Side-chain recognition between a nanobody and RecX

The target was the regulatory protein RecX from Pasteurellaceae, a member of a family known for modulating the recombinase RecA. Its binding site was largely helical and combined aromatic and aliphatic side chains with basic and other polar ones.

Target sequence: MSGKNWQSDRRFTENYLHYRSQKGYGLNRIKQELFQLKGISSEIVEDVLAEMDIDWFEIAHSVLRKKFPHYAQEQDFKMKQKIWRYMLSHGFQSEEFADLVGSGENEFY

Starting nanobody sequence: QVQLQESGGGLVQPGGSLRLSCAASGDTSGIYIVGWYRQAPGHQRELVAVKLDEDGSLYTESVKGRFTISRDNARKMVYLQMNSLKPEDTAVYYCNALVLPPDGSYSDNDRYWGQGTQVTVSS

Computed backbone of the complex, before any changes:
Amino acid sequence: MSGKNWQSDRRFTENYLHYRSQKGYGLNRIKQELFQLKGISSEIVEDVLAEMDIDWFEIAHSVLRKKFPHYAQEQDFKMKQKIWRYMLSHGFQSEEFADLVGSGENEFY
Amino acid sequence: QVQLQESGGGLVQPGGSLRLSCAASGDTSGIYIVGWYRQAPGHQRELVAVKLDEDGSLYTESVKGRFTISRDNARKMVYLQMNSLKPEDTAVYYCNALVLPPDGSYSDNDRYWGQGTQVTVSS
């Protein structure tokens, strides 16, 4: 572990993870932001995350309900593509939301 | 495009206070994270404070409790109130803005920097 004040970086990472996850961002986006802001590696983020209790599936579900309140009944392929692009760009992994989009196609792909 | 201009630096005695200001101009509607960085001679630029949104602020450990970042969106201003200044705080301070592109991707081209303002803490 290289860098000045690595313990301070871990505390910063913990606070950042808590704050951003509660604002509806997924882990992949948060990792990108931490690297840009402070050069914090994904390995440090994973080490810190292991000590936290963040339910990424619940966060993804909350975001889907708020942004796409009819996601479970959606039949339009273009709308489903929009939902997928939105969730991925906000840092969620496909396994966190694919089952929730409510399409037999997403369940089989 | 975003332009940032710092002001408020200067010479101050240990224990003193300064308030840095950063004026943002141009297309400021996309700014979503603002921050202050500093660079001392012979050192790399380091993060001091970030303002994540309306109510989120994070600080590097060495300034926590002494510095306060704030943002006034109506005036398009970012501030750094620096109290209990120490000689170790001597540096050029830079304002930084992170702009979220319309498609949500993040890249180095979406960061903007000011010119810097010198803070010197000396007895």
């Amino acid at each position: 572990m290289s860098g000045k004040n690595w313990q301070s970086d871990r505390r910063f990472t913990e606070n950042y993870l808590h704050y951003r996850s509660q604002k509806g961002y997924g882990l992949n986006r948060i990792k990108q932001e931490l690297f840009q802001l402070k050069g914090i590696s994904s390995e440090i983020v994973e080490d810190v995350l292991a000590e936290m209790d963040i339910d990424w599936f619940e966060i993804a579900h909350s975001v889907l309900r708020k942004k796409f309140p009819h996601y479970a009944q959606e039949q339009d392929f273009k709308m489903k593509q929009k939902i997928w692009r939105y969730m991925l760009s906000h840092g969620f992994q496909s396994e966190e939301f694919a089952d929730l989009v409510g399409s037999g196609e997403n369940e089989f792909y | 495009q975003v332009q940032l201009q710092e002001s408020g630096g200067g010479l101050v005695q240990p224990g003193g206070s300064l308030r840095l200001s950063c004026a943002a101009s141009g297309d400021t509607s996309g700014i979503y994270i603002v921050g202050w960085y500093r660079q001392a001679p012979g050192h790399q630029r380091e993060l001091v404070a970030v303002k994540l949104d309306e109510d989120g602020s994070l600080y590097t450990e060495s300034v926590k409790g002494r510095f306060t970042i704030s943002r006034d969106n109506a005036r398009k201003m970012v501030y750094l109130q620096m109290n209990s200044l120490k000689p170790e705080d001597t540096a050029v301070y830079y304002c930084n803005a992170l702009v979220l592109p319309p498609d949500g991707s993040y890249s180095d081209n979406d960061r903007y920097w000011g010119q810097g303002t010198q803070v010197t803490v000396s007895s």

Residues were numbered sequentially along each chain, without an antibody numbering scheme. All structures and outcomes came from computation, and none was measured in an assay.

In the starting model, the binder's CDR2 loop lay against target Phe12, Asn15, Tyr16, Tyr19 and Lys23. CDR1 reached target Arg29 and Glu33, CDR3 met Arg29 and Gln36, and the framework touched Phe12, Leu37 and Lys38. Each step changed the binder in the current lead, which at first was the starting design.

1. Of the current lead and the Val50Tyr, Leu100Asp, Arg111Gln variant, the better predicted binder was the lead, by far. The variant could not be placed reliably. In CDR2, Val50 had rested against target Phe12 and Leu37, where a tyrosine may have been too bulky. In CDR3, Leu100 had touched target Arg29 and Arg111 had hydrogen-bonded to the Gln36 backbone. The three effects could not be separated.

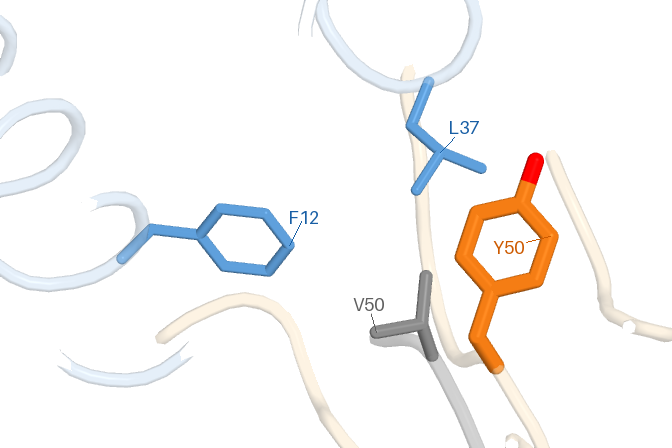
Val50Tyr beside target Phe12 and Leu37, with the old side chain gray, the new one orange and target residues blue. Each close-up shows one of several predicted models, with close polar atoms joined by dashes; the description keeps to bonds found in a majority of the models.

2. Owing to Asp53Ser, Asp55Thr and Tyr59Trp in CDR2 and Tyr106Asn in CDR3, the modelled complex weakened greatly. No dependable binding geometry emerged. Asp53 had formed a salt bridge to target Lys23, which serine could not supply, and Tyr106 had leaned on target Gln36. Either loss could have mattered, whereas Asp55 and Tyr59 had only grazed the target.

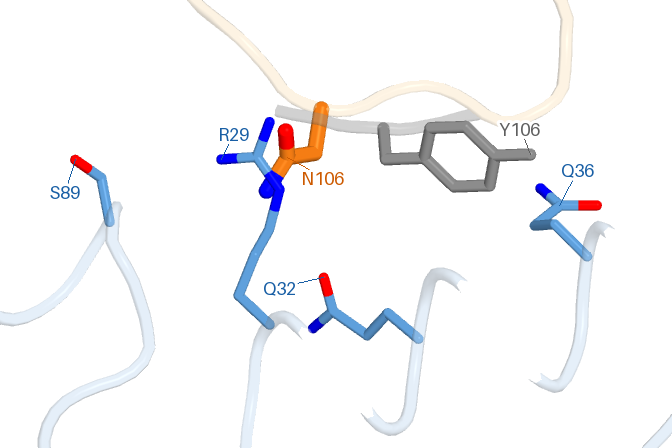
Tyr106Asn, overlaid on the earlier pose, with target Arg29, Gln32, Gln36 and Ser89.

3. Against the target, the Ser57Thr, Ser107Arg, Asn109Ser variant was predicted to perform far better than the current lead. None of the old residues had made a lasting contact. In CDR3, Ser109 now hydrogen-bonded to target Gln36 through backbone and side chain, and Arg107 brushed Asn28 and Gln32, while Thr57 in CDR2 stayed clear. Binder Leu98 and Tyr106 gained contact with target Gln36 and Gly91 respectively, although Tyr32 lost its bond to Arg29. A better-seated CDR3 was a plausible cause, and all three changes were carried forward.

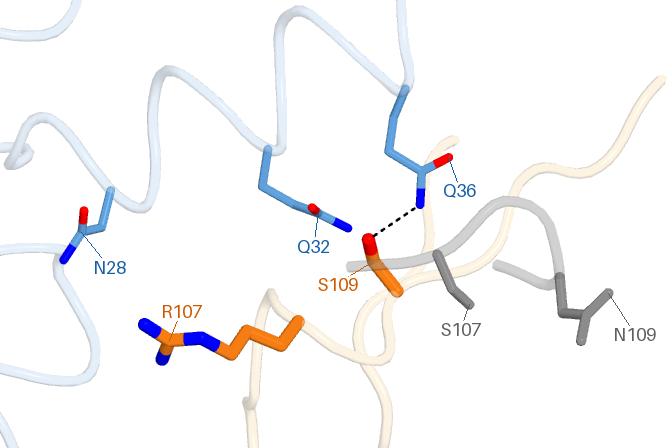
Asn109Ser and Ser107Arg near target Asn28, Gln32 and Gln36, with the old binder overlaid on the new pose.

4. Between the current lead and its Gly56Lys variant, the prediction favored the lead. This CDR2 glycine had hydrogen-bonded to target Tyr19 through its backbone, whereas lysine lay against that residue without the bond. Binder Leu98 gained target Leu37, but Ile33 lost Glu33 and Leu37, and Glu61 lost a salt bridge to Arg11. In this setting, the new contacts apparently did not repay the losses.

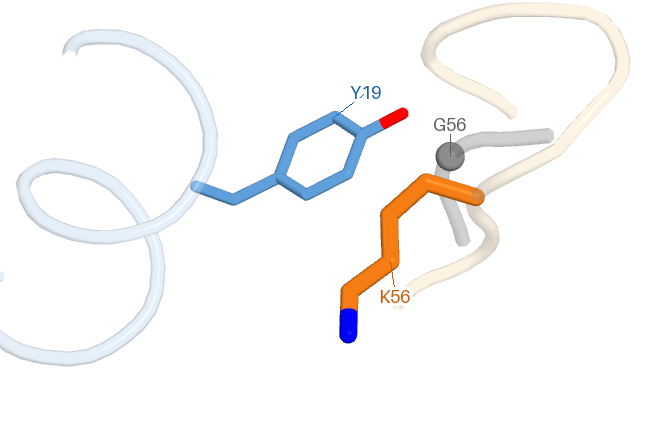
Gly56Lys beside target Tyr19.

5. With Ile33Tyr, Asp53Ile and Arg107Tyr, the predicted complex became much weaker, and its arrangement was uncertain. Ile33 in CDR1 had fitted against target Glu33 and Leu37, perhaps leaving little room for a ring. Isoleucine at 53 could not keep the hydrogen bond to target Tyr19, while Arg107 had been only peripheral. No single cause was isolated.

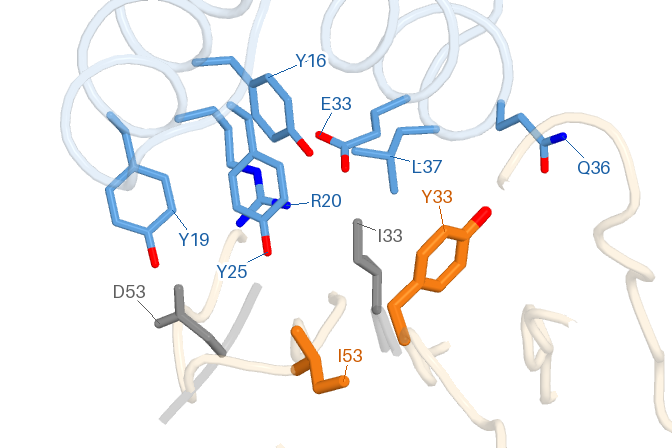
Ile33Tyr and Asp53Ile with target Tyr16, Tyr19, Arg20, Tyr25, Glu33, Gln36 and Leu37.

6. The Leu58Phe variant performed better than the current lead in the prediction. This CDR2 leucine had touched target Phe12 and Tyr16, and phenylalanine met Phe12 and Leu37 as the binder shifted. Its broad ring probably suited that nonpolar patch. Binder Tyr32 gained contact with target Arg29 and Gln32, and framework Tyr37 traded its hydrogen bond to the Leu37 backbone for one to Gln36. Although Ile33 lost target Leu37 and Leu47 lost Phe12, the variant became the lead.

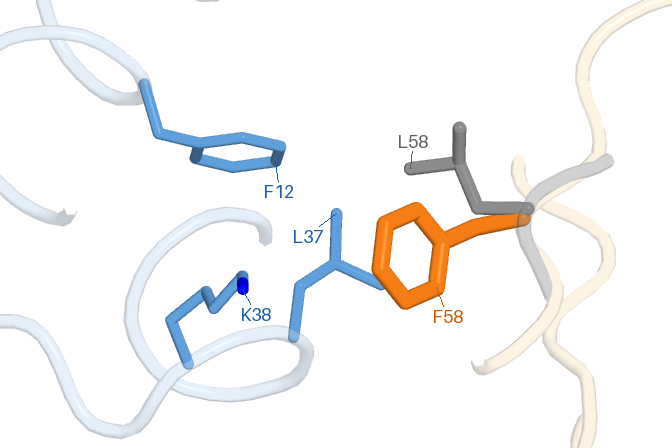
Leu58Phe near target Phe12, Leu37 and Lys38, with the old binder overlaid on the new pose.

7. Of the current lead and the Glu54Asp, Ser105Asp, Arg111Gln variant, the lead was expected to bind far better. Unlike the old CDR2 glutamate, Asp54 formed salt bridges with target Arg20 and Lys23 and a hydrogen bond to Tyr25. Gln111 bonded to target Gln36, and position 105 in CDR3 remained out of contact. However, binder Leu52 left target Tyr16 and Arg20, and Tyr32 left Arg29. The lost packing may have outweighed the polar gains.

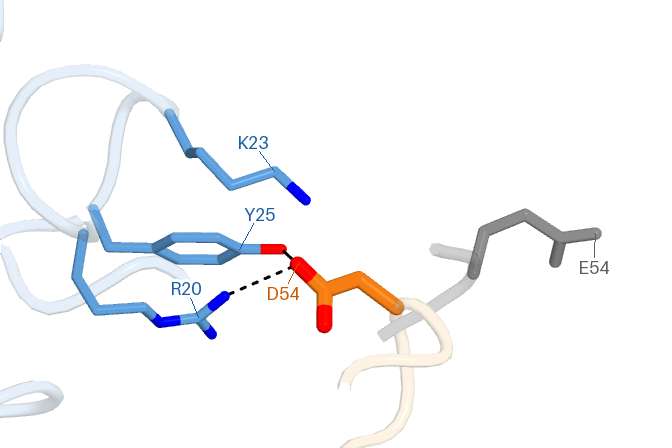
Glu54Asp with target Arg20, Lys23 and Tyr25.

8. Owing to Ile33Val, the computed complex weakened sharply. The binder's isoleucine had reached target Glu33, but valine, one carbon smaller, held no contact. Binder Tyr32, Leu52 and Asp53 also lost touch with target Gln32, Arg20 and Tyr25 respectively. This spread suggested that the isoleucine helped to seat both CDR1 and CDR2.

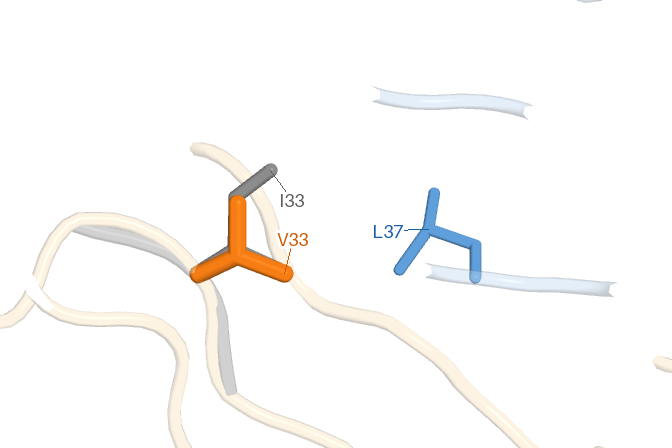
Ile33Val near target Leu37, with the old binder overlaid on the new pose.

9. Against the target, the Asp53Glu variant was predicted to do worse than the current lead. Glutamate kept the salt bridge to target Arg20 and the hydrogen bond to Tyr25 that aspartate made in this lead, but no longer rested against Tyr25. The binder shifted, its framework regaining target Leu37, Phe12 and Lys38 while Tyr32 lost Arg29 and Gln32. With charge unchanged, the extra length seemed responsible.

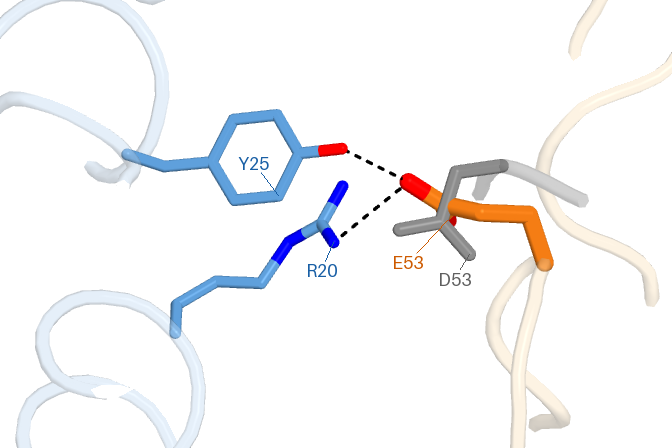
Asp53Glu with target Arg20 and Tyr25.

10. Between the current lead and the Asp53Ser, Asn96Asp, Leu98Ser, Tyr106Leu variant, the lead was much the better predicted binder. Ser53 exchanged target Arg20 and Tyr25 for a hydrogen bond to Arg29. In CDR3, Asp96 lost a bond to target Gln36, and Ser98 replaced packing against Gln32 and Gln36 with a bond to the latter. Tyr106 had spanned target Asn28, Arg29, Gln32, Ser89 and Gly91, whereas leucine reached only Asn28 and Arg29. The pose moved, and several losses probably contributed.

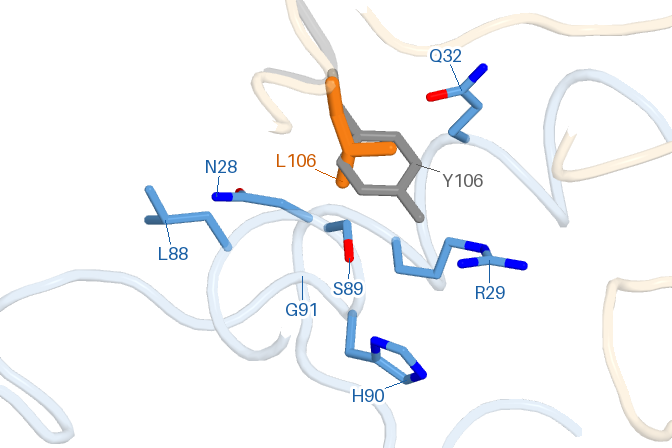
Tyr106Leu with target Asn28, Arg29, Gln32, Leu88, Ser89, His90 and Gly91.

11. With Phe58Pro, Leu98Phe and Arg111Asp, the modelled complex weakened greatly, leaving no trustworthy placement. Proline removed the ring that had met target Phe12 and Leu37 and may have distorted CDR2. Phenylalanine might have crowded target Gln32 and Gln36, where Leu98 had fitted, while the charge reversal at 111 affected only a marginal contact. Their shares remained unknown.

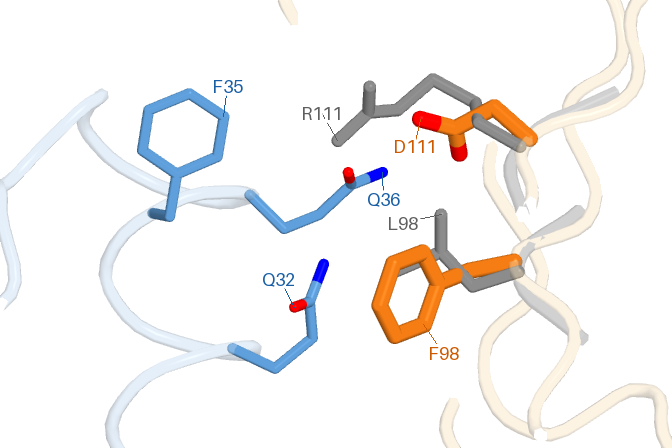
Leu98Phe and Arg111Asp, overlaid on the earlier pose, with target Gln32, Phe35 and Gln36.

12. The Gly30Ser, Leu98Ala, Ser105Asn, Asp108Gly variant performed far worse than the current lead in the prediction. Position 30 in CDR1 and positions 105 and 108 in CDR3 held no contact before or after. Alanine at 98 merely skimmed target Gln36, and as the binder moved, Phe58 lost target Phe12 and Asp53 lost packing against Tyr25. Shortening Leu98 was the most visible explanation, though altered loop flexibility could also have counted.

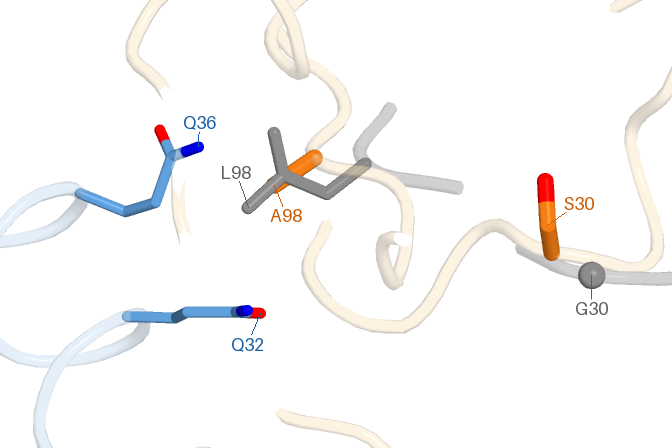
Leu98Ala and Gly30Ser, shown with target Gln32 and Gln36.

13. Of the current lead and the Asp53Gln, Leu100Asn, Pro102Glu variant, the prediction strongly favored the lead. Neutral Gln53 held neither target Arg20 nor Tyr25. In CDR3, Asn100 gave up contact with target Ser89 for a hydrogen bond to Arg29, and Glu102 lacked the proline's backbone bond to Arg85. The shifted CDR2 gained contacts with target Tyr16 and Tyr19, apparently without compensating.

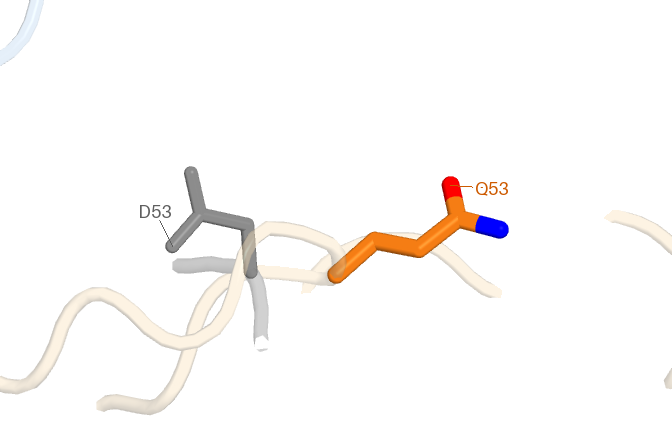
Asp53Gln, with the old binder overlaid on the new pose and no target residue close enough to draw.

14. With Glu54Asp, the predicted complex stayed about as strong as before. Aspartate engaged target Tyr19, Arg20 and Lys23, where glutamate had held nothing. The binder also shifted, gaining framework contacts while Tyr32 lost target Arg29 and Gln32. Gains and losses seemed to cancel, and the lead was retained. This change alone therefore did not explain step 7.

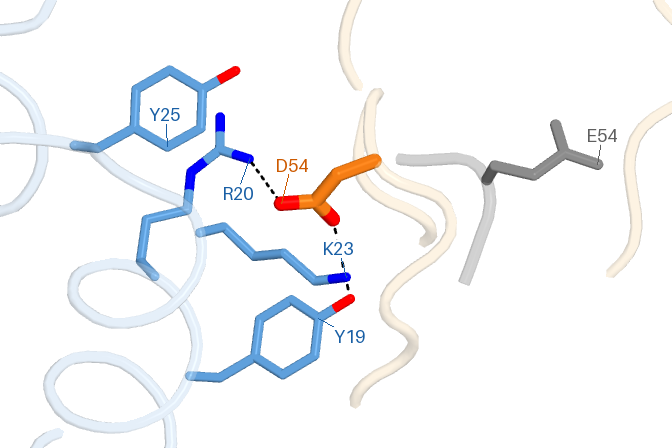
Glu54Asp near target Tyr19, Arg20, Lys23 and Tyr25, with the old binder overlaid on the new pose.

15. Against the target, the Tyr106Lys variant was predicted to perform far worse than the current lead. Besides its broad packing, the tyrosine had hydrogen-bonded to target Arg29 and the Ser89 backbone. Lysine kept no contact, and the binder adopted a different pose. The missing ring was a likely cause, possibly compounded by positive charge near Arg29.

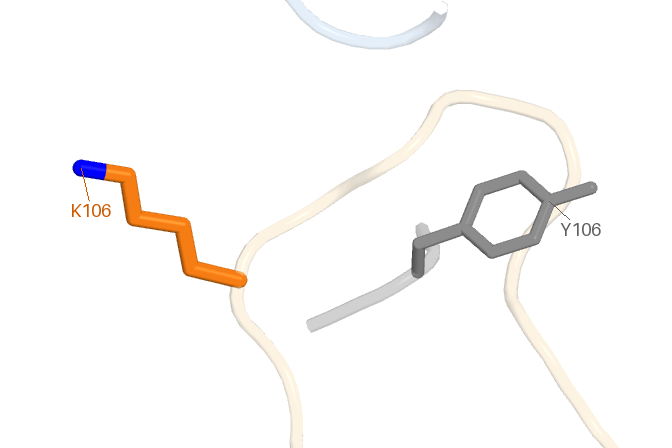
Tyr106Lys, with the old binder overlaid on the new pose and no target residue close enough to draw.

16. Of the current lead and the Asp53Glu, Glu54Asp, Gly56Lys, Arg111Gln variant, the better predicted binder was the variant. Glu53 kept target Arg20 and Tyr25, Asp54 hydrogen-bonded to Tyr19, and Lys56 lay against Tyr19. Gln111 turned a glancing contact into a bond to the target Gln36 backbone. In the shifted pose, binder Tyr32 exchanged target Arg29 and Gln32 for a bond to Glu33, and the framework regained Leu37 and Phe12. No CDR2 change had helped alone and Gln111 was never isolated, so the benefit may have depended on the combination. All four were kept.

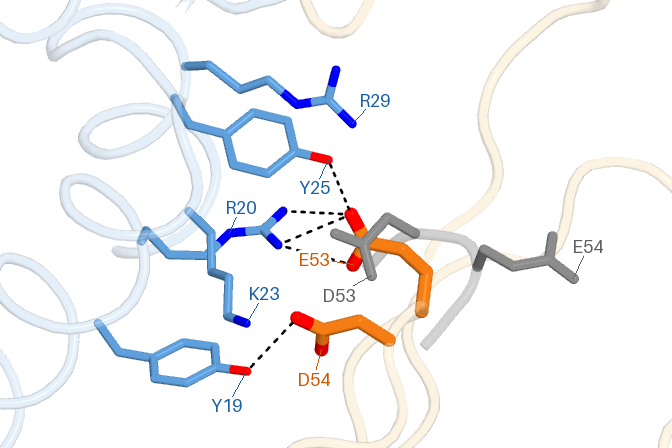
Asp53Glu and Glu54Asp with target Tyr19, Arg20, Lys23, Tyr25 and Arg29.

The best design came from step 16 and also carried the changes of steps 3 and 6. It had a confidently modelled interface and was predicted to bind far better than the starting nanobody.

Final sequence: QVQLQESGGGLVQPGGSLRLSCAASGDTSGIYIVGWYRQAPGHQRELVAVKLEDDKTFYTESVKGRFTISRDNARKMVYLQMNSLKPEDTAVYYCNALVLPPDGSYRDSDQYWGQGTQVTVSS

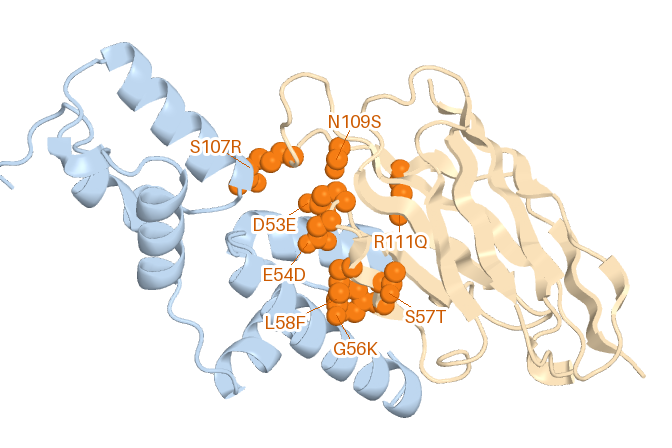
The final complex, with the target pale blue, the binder pale orange and side chains that differ from the start as orange spheres.

For this target, the predictions favored nonpolar and aromatic packing bordered by polar contacts. Binder Phe58 and Leu52 covered the patch around target Phe12, Tyr16 and Tyr19, supported by framework Leu47 and by Tyr37, which bonded to the Leu37 backbone. An acid at binder 53 suited target Arg20 and Tyr25, with glutamate favored only alongside Asp54, Lys56 and Gln111. In CDR3, the predictions favored tyrosine at 106 across target Asn28, Arg29, Gln32, Ser89 and Gly91, and leucine at 98 with neutral hydrogen-bonding residues at 109 and 111 around Gln36. In CDR1, Tyr32 bonded to target Glu33.

The clearest changes to avoid were shortening binder Ile33 and putting lysine at 106. Removing the acid at 53 or replacing Leu98 was also disfavored, though only in combinations. New salt bridges did not ensure a predicted gain when packing was lost elsewhere.